The target is an IDEAL domain-containing protein from Bacillaceae.

Target sequence: MDLIVSSENGIKVECLEYGYKKENLVSHSKTLQCGDVLTVSNKGKYVVGVGWFVLISVNKKIKDYMWTKELEEAIHSNKTMPIIDCMLDYFNVSFQLDRALESRNKQLFLSLSEKKTKLSFLYNRISGKLPVGL

Starting nanobody, numbered sequentially along the chain: QVQLQESGGGLVQAGGSLRLSCAASGSVRRLLLVTWYRQAPGKQREWVATMVFYVFTDYASSVEGRFTLSRDNAKNTVYLQMNSLKPEDTAVYYCNLERFGQNYWGQGTQVTVSS

Predicted starting complex, target first:
Amino acid sequence: MDLIVSSENGIKVECLEYGYKKENLVSHSKTLQCGDVLTVSNKGKYVVGVGWFVLISVNKKIKDYMWTKELEEAIHSNKTMPIIDCMLDYFNVSFQLDRALESRNKQLFLSLSEKKTKLSFLYNRISGKLPVGL
Amino acid sequence: QVQLQESGGGLVQAGGSLRLSCAASGSVRRLLLVTWYRQAPGKQREWVATMVFYVFTDYASSVEGRFTLSRDNAKNTVYLQMNSLKPEDTAVYYCNLERFGQNYWGQGTQVTVSS
Repeated sequence: MDLIVSSENGIKVECLEYGYKKENLVSHSKTLQCGDVLTVSNKGKYVVGVGWFVLISVNKKIKDYMWTKELEEAIHSNKTMPIIDCMLDYFNVSFQLDRALESRNKQLFLSLSEKKTKLSFLYNRISGKLPVGL
Repeated sequence: QVQLQESGGGLVQAGGSLRLSCAASGSVRRLLLVTWYRQAPGKQREWVATMVFYVFTDYASSVEGRFTLSRDNAKNTVYLQMNSLKPEDTAVYYCNLERFGQNYWGQGTQVTVSS
């Protein structure tokens, strides 16, 4: 599952350094920025009294064990989204813009144009994340 | 309201296979934190396997190599494939969804493995 950070202010997540239970957990806070692409790996750690941390790569580079509760909350609050959903939103807004032009609805066209600008930024981060000189 | 439905349980001979399903009601779009538990008669409920974000999986040592978690992208469903079943796998199997720090349970599905 690949995610993109869509919140303008980013999201804050706790990252595990070490510890296996709440009483000996050492963690640090990390801010993920708007447009960061997150790749969920098949590696995780359970911390007793806290829950799961999953190894996540940011922009295919930096990897951290991130607290899954905060990532779940970010998905449900629309601060991050699956890349597939972002692409579908981008194409849907592009389709709606064409319809607003056909109907000559200036107010709708202007509002959709603004929405497409943000989605275009996110879409370009997804499309441009293919390795060019890794 | 979150509702979970387990299915796929039944009676099987030792060495056989079953596939359990955990499906959520239509109001739940994603199963991001899913755990299977089981409870044998007279025993405490025990952890079997966990899937996180459809990618990370982990298993109890008693089932590792025999049980496999998977998902169906088109259906809001997580599967537990159980191979090489043993009589000691006989239990009621429960699916748990953790969502916003709360736990939701299905009613369970009976798995019986005869020798």

Every structure here is predicted, and every verdict on binding is computed from those structures rather than measured.

Should the D58N variant be considered a downgrade from its parent, the best design so far? No, it is a predicted upgrade and becomes the new parent. Binder position 58, in CDR2, rests against the target's W52 as either residue, and the binder's R99 gains contact with the target's H76. Asparagine keeps the shape of aspartate without the charge, which may be easier to accommodate beside an aromatic ring.

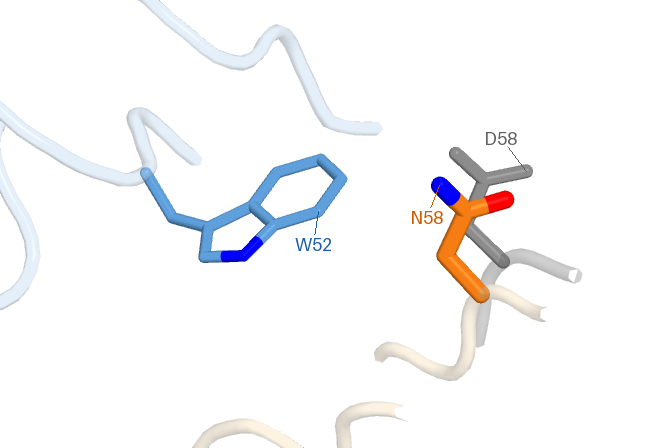
D58N beside the target's W52, with the old side chain in gray, the new one in orange and target residues in blue. The close-ups each come from a single predicted structure, whose polar contacts are dashed; only those that persist from model to model count as bonds in the text.

Should I expect F53W to boost binding? No, expect a steep decline. In the parent, F53 of CDR2 nestles among the target's strand residue V40 and helix residues T68, L71, E72 and I75. With tryptophan, the binder can no longer be placed reliably on the target. The larger double ring is probably too much for this mostly nonpolar pocket.

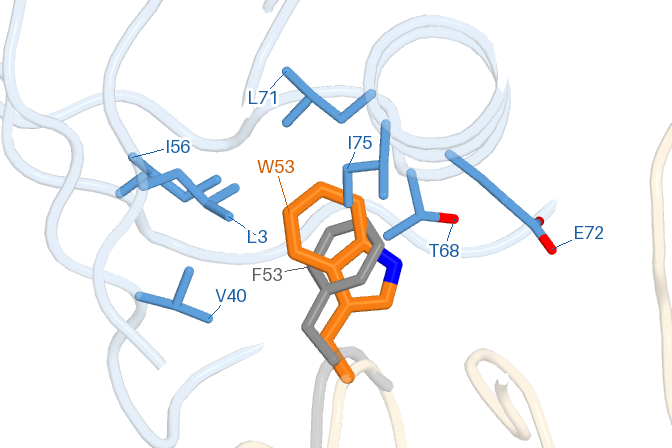
F53W with the target's L3, V40, I56, T68, L71, E72 and I75.

Is the F56L variant predicted to bind more tightly than the parent? No, its modelled binding is weaker. F56, also in CDR2, lies across the target's N42, K43, G44, W52 and V54. Leucine keeps these contacts except V54. The binder's V55 picks up the target's N42, but L33, V52 and F53 lose touch with the target's E72, T68 and I75, respectively. Leucine is hydrophobic, yet seems to lack the reach and flat face that suit this site.

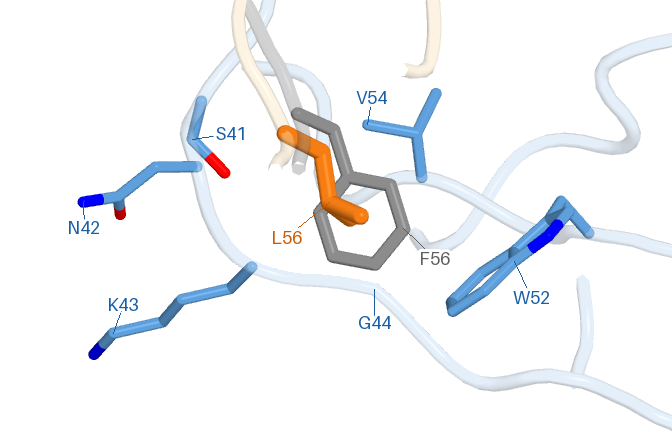
F56L with the target's S41, N42, K43, G44, W52 and V54.

Would V55S be a step down from the parent? Yes, a large one in the prediction. The CDR2 residue V55 sits against the target's M1, V40 and S41, whereas the serine variant yields no dependable bound structure. A small, polar side chain presumably cannot replace valine's hydrophobic contact with the methionine and valine opposite.

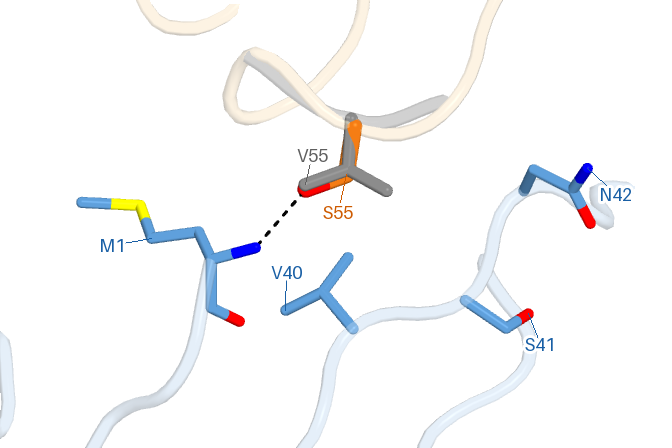
V55S with the target's M1, V40, S41 and N42.

Can E98K be expected to improve binding? No, expect essentially no change, so the parent stays. Position 98, in CDR3, only grazes the target's E72 as either glutamate or lysine. Reversing the charge near an acidic residue might look attractive, but the side chain appears too peripheral to benefit.

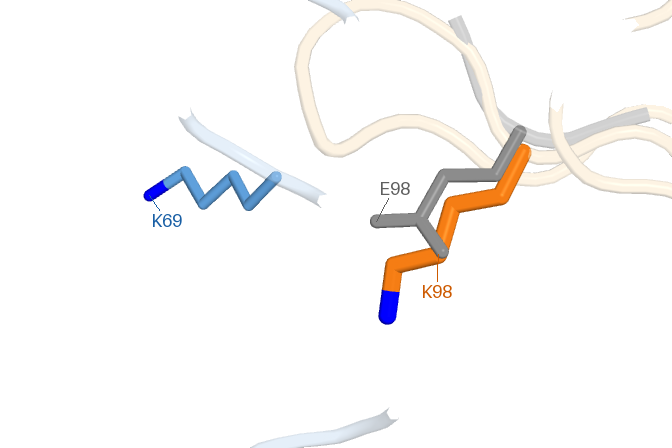
E98K near the target's K69.

Does the F56R variant hold the target more tightly than the parent in the model? No, predicted binding is far weaker. The phenyl ring's contacts, from the target's N42 to W52 and V54, give way to a complex too uncertain to interpret. A flexible, charged side chain is likely a poor match for this hydrophobic site, especially with the target's K43 close by.

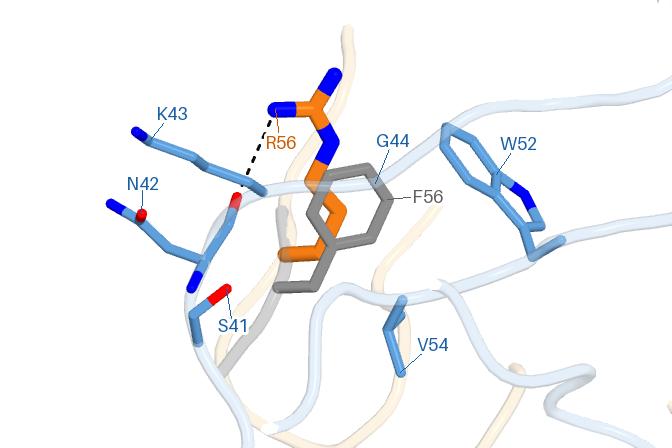
F56R with the target's S41, N42, K43, G44, W52 and V54.

Should we count F100K as a downgrade? No, it is a predicted upgrade and is carried forward alongside D58N. In CDR3, F100 makes a backbone hydrogen bond to the target's E72 and leans on E73 and H76. Lysine keeps the bond and the H76 contact but leaves E73. Elsewhere, the binder's L32 trades the target's H76 for M1, and F53 loses I75. A positive charge may suit this acidic stretch of helix, although no salt bridge appears to confirm that explanation.

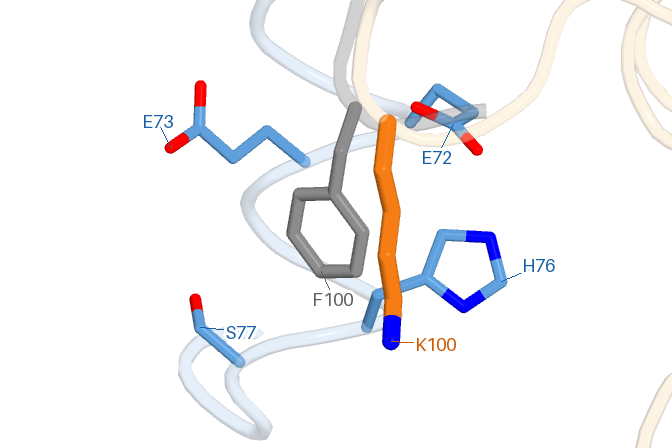
F100K with the target's E72, E73, H76 and S77.

Is L33V likely to boost binding? No, expect a decline. L33, in CDR1, presses against the target's E72, while valine only brushes it. Being a carbon shorter, valine probably cannot span the distance to the helix as well.

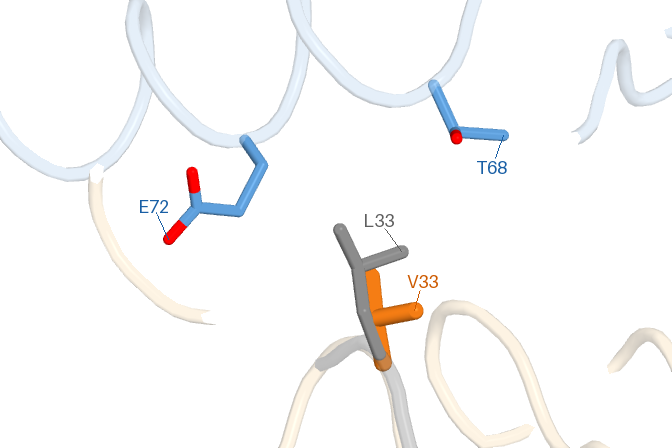
L33V with the target's T68 and E72.

Is the R30Y variant modelled as a tighter binder than the parent? Yes, its predicted binding is tighter, and it takes over as the parent. R30, in CDR1, contacts the target's P82 and forms a salt bridge with D85. Tyrosine keeps P82, adds I75 and hydrogen-bonds to D85, while the binder's neighboring R29 now supplies a salt bridge to that aspartate. The design thus seems to gain a ring against nonpolar surface without sacrificing the charge pair.

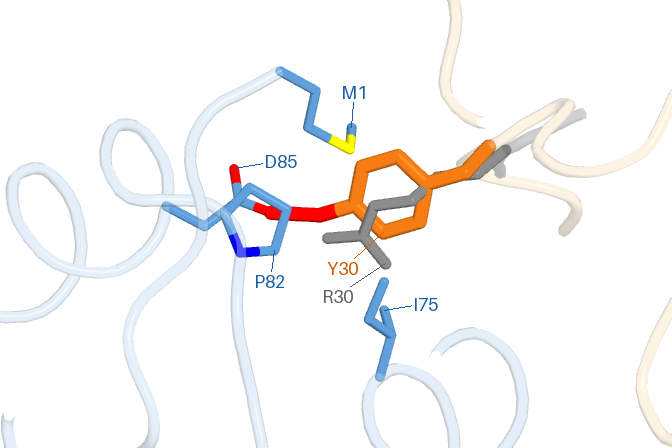
R30Y with the target's M1, I75, P82 and D85.

Does T50A count as a downgrade from the parent? No, it is predicted to be a lateral move and is not kept. Threonine and alanine at this CDR2 position both touch the target's W52, and in the variant the binder's F53 also reaches the target's L3 and I75. Threonine's hydroxyl and extra bulk appear dispensable.

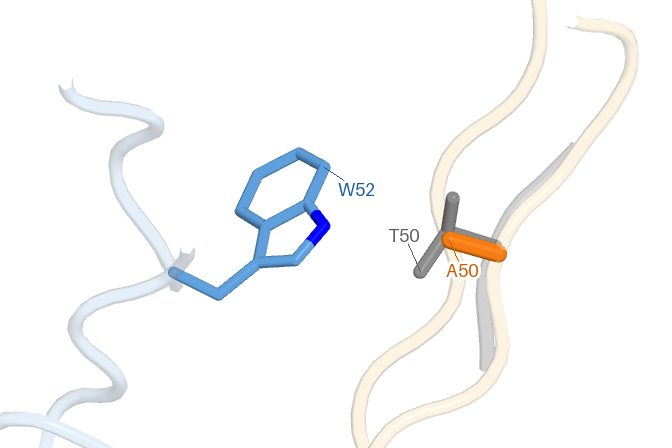
T50A beside the target's W52.

Should I expect stronger binding from E98D? No, expect about the same, and the parent stands. The binder's E98 makes only glancing contact with the target's K69 and E72, while the shorter aspartate forms a salt bridge with K69. A charge pair at the edge of an interface may gain little, since water already solvates both partners well.

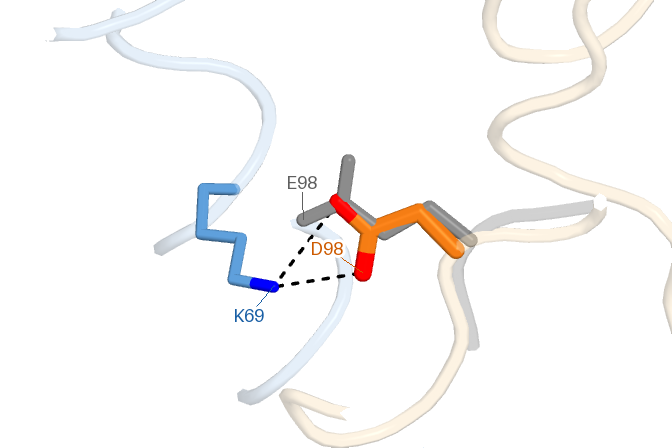
E98D near the target's K69.

Is the Y30W variant predicted to grip the target more tightly than the parent? No, modelled binding is essentially unchanged, so tyrosine stays. Tryptophan retains the target's I75 and P82 and adds H76, but gives up the hydrogen bond to D85. The binder's V52 also loses contact with the target's W52. The broader ring may roughly compensate for these losses.

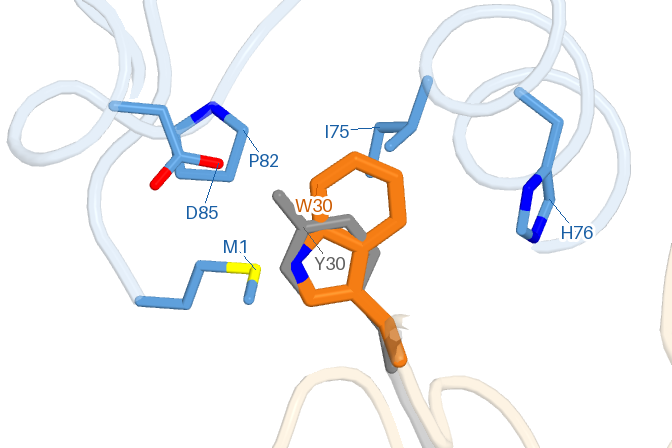
Y30W with the target's M1, I75, H76, P82 and D85.

Would Y30Q be a downgrade? Yes, the prediction puts it below the parent. Glutamine merely skims the target's I75, H76 and P82 and lacks tyrosine's hydrogen bond to D85. Since tryptophan does well without that bond, the missing aromatic surface is the likelier cause.

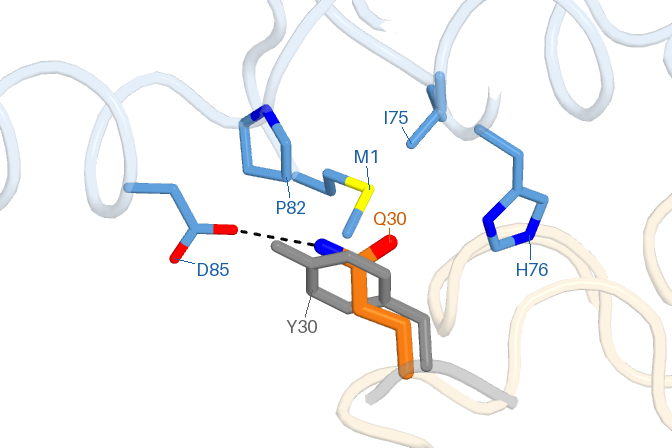
Y30Q with the target's M1, I75, H76, P82 and D85.

Can we expect a boost from F56P? No, expect a sharp decline. Of the broad target patch that phenylalanine covers, proline keeps only a faint contact with N42. The binder's T57 moves against the target's G44 and W52, and F53 gains a backbone-to-backbone hydrogen bond with M1, while L32 loses M1 and L33 loses E72. Proline removes the aromatic ring and constrains the backbone, and the rearrangement apparently cannot make up for that.

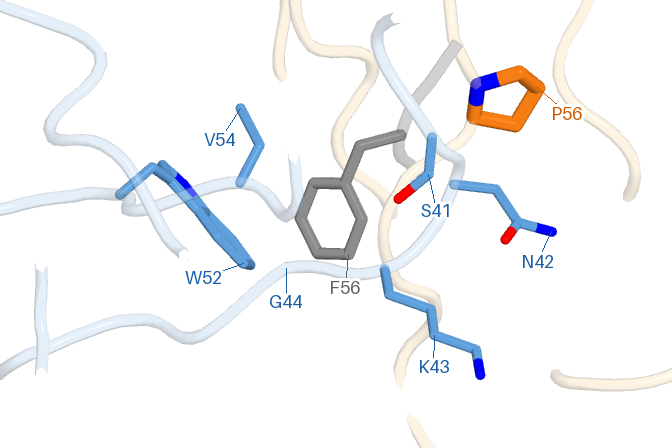
F56P with the target's S41, N42, K43, G44, W52 and V54.

Does the F56Q variant bind more tightly than the parent in the prediction? No, its computed binding is much weaker. Like leucine, glutamine reaches the target's N42, K43, G44 and W52 but misses V54. The binder's F53 regains the target's I75, while L33 loses E72. Glutamine costs more than leucine did despite touching the same residues, which suggests that hydrophobic character matters here as well as reach.

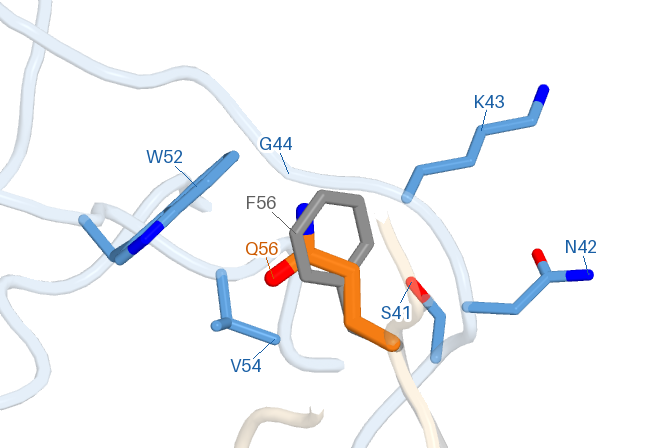
F56Q with the target's S41, N42, K43, G44, W52 and V54.

Should the T50Y variant be considered a downgrade from the parent? Yes, a large predicted downgrade. Tyrosine touches the target's W52 just as threonine does, so the contacts do not explain the drop. Given that alanine is tolerated, there may simply be too little room for a large ring.

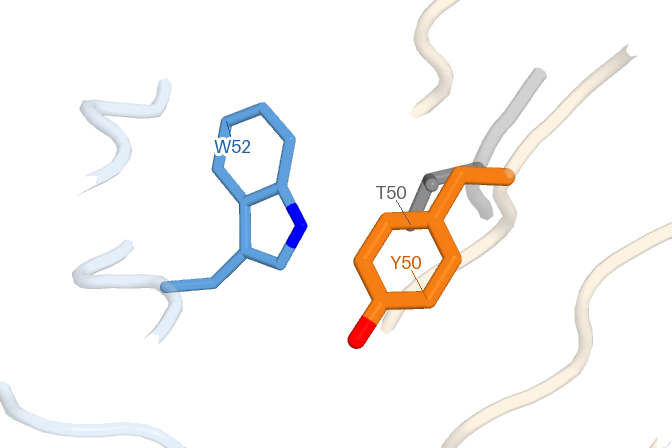
T50Y beside the target's W52.

The best design overall is D58N/F100K/R30Y, which has a confidently modelled interface and is predicted to bind far better than the starting nanobody.

Its sequence is: QVQLQESGGGLVQAGGSLRLSCAASGSVRYLLLVTWYRQAPGKQREWVATMVFYVFTNYASSVEGRFTLSRDNAKNTVYLQMNSLKPEDTAVYYCNLERKGQNYWGQGTQVTVSS

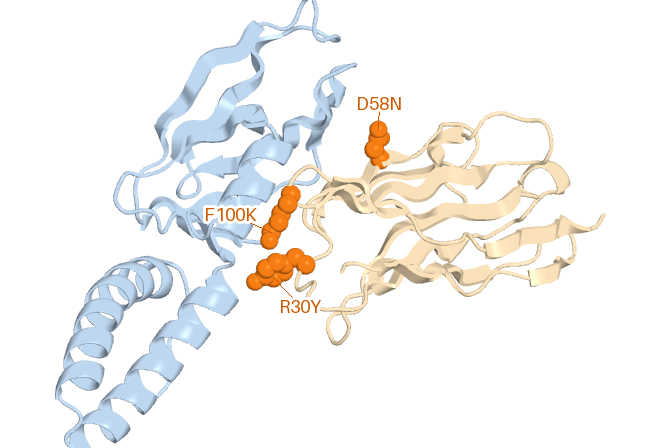
The whole final complex, with the target in pale blue, the binder in pale orange and the side chains changed by D58N/F100K/R30Y as orange spheres.

What, then, does this target want from a binder? The predictions favor a closely fitted, hydrophobic CDR2: F53 between the target's V40 and its helix at T68 to E72, V55 against M1 and V40, and F56 reaching W52 and V54. Beside the target's W52, they favor a small residue at binder position 50 and neutral asparagine over aspartate at 58.

In CDR1, they favor leucine's length at 33 and an aromatic ring at 30 against the target's I75 and P82, with the binder's R29 pairing with the target's D85. In CDR3, lysine is preferred to phenylalanine at 100, near the target's acidic helix, while the charge at 98 makes little difference. The models argue against extra bulk at 50 or 53, serine at 55, a shorter side chain at 33, glutamine at 30, and giving up the ring at 56, especially for a polar or charged residue or proline.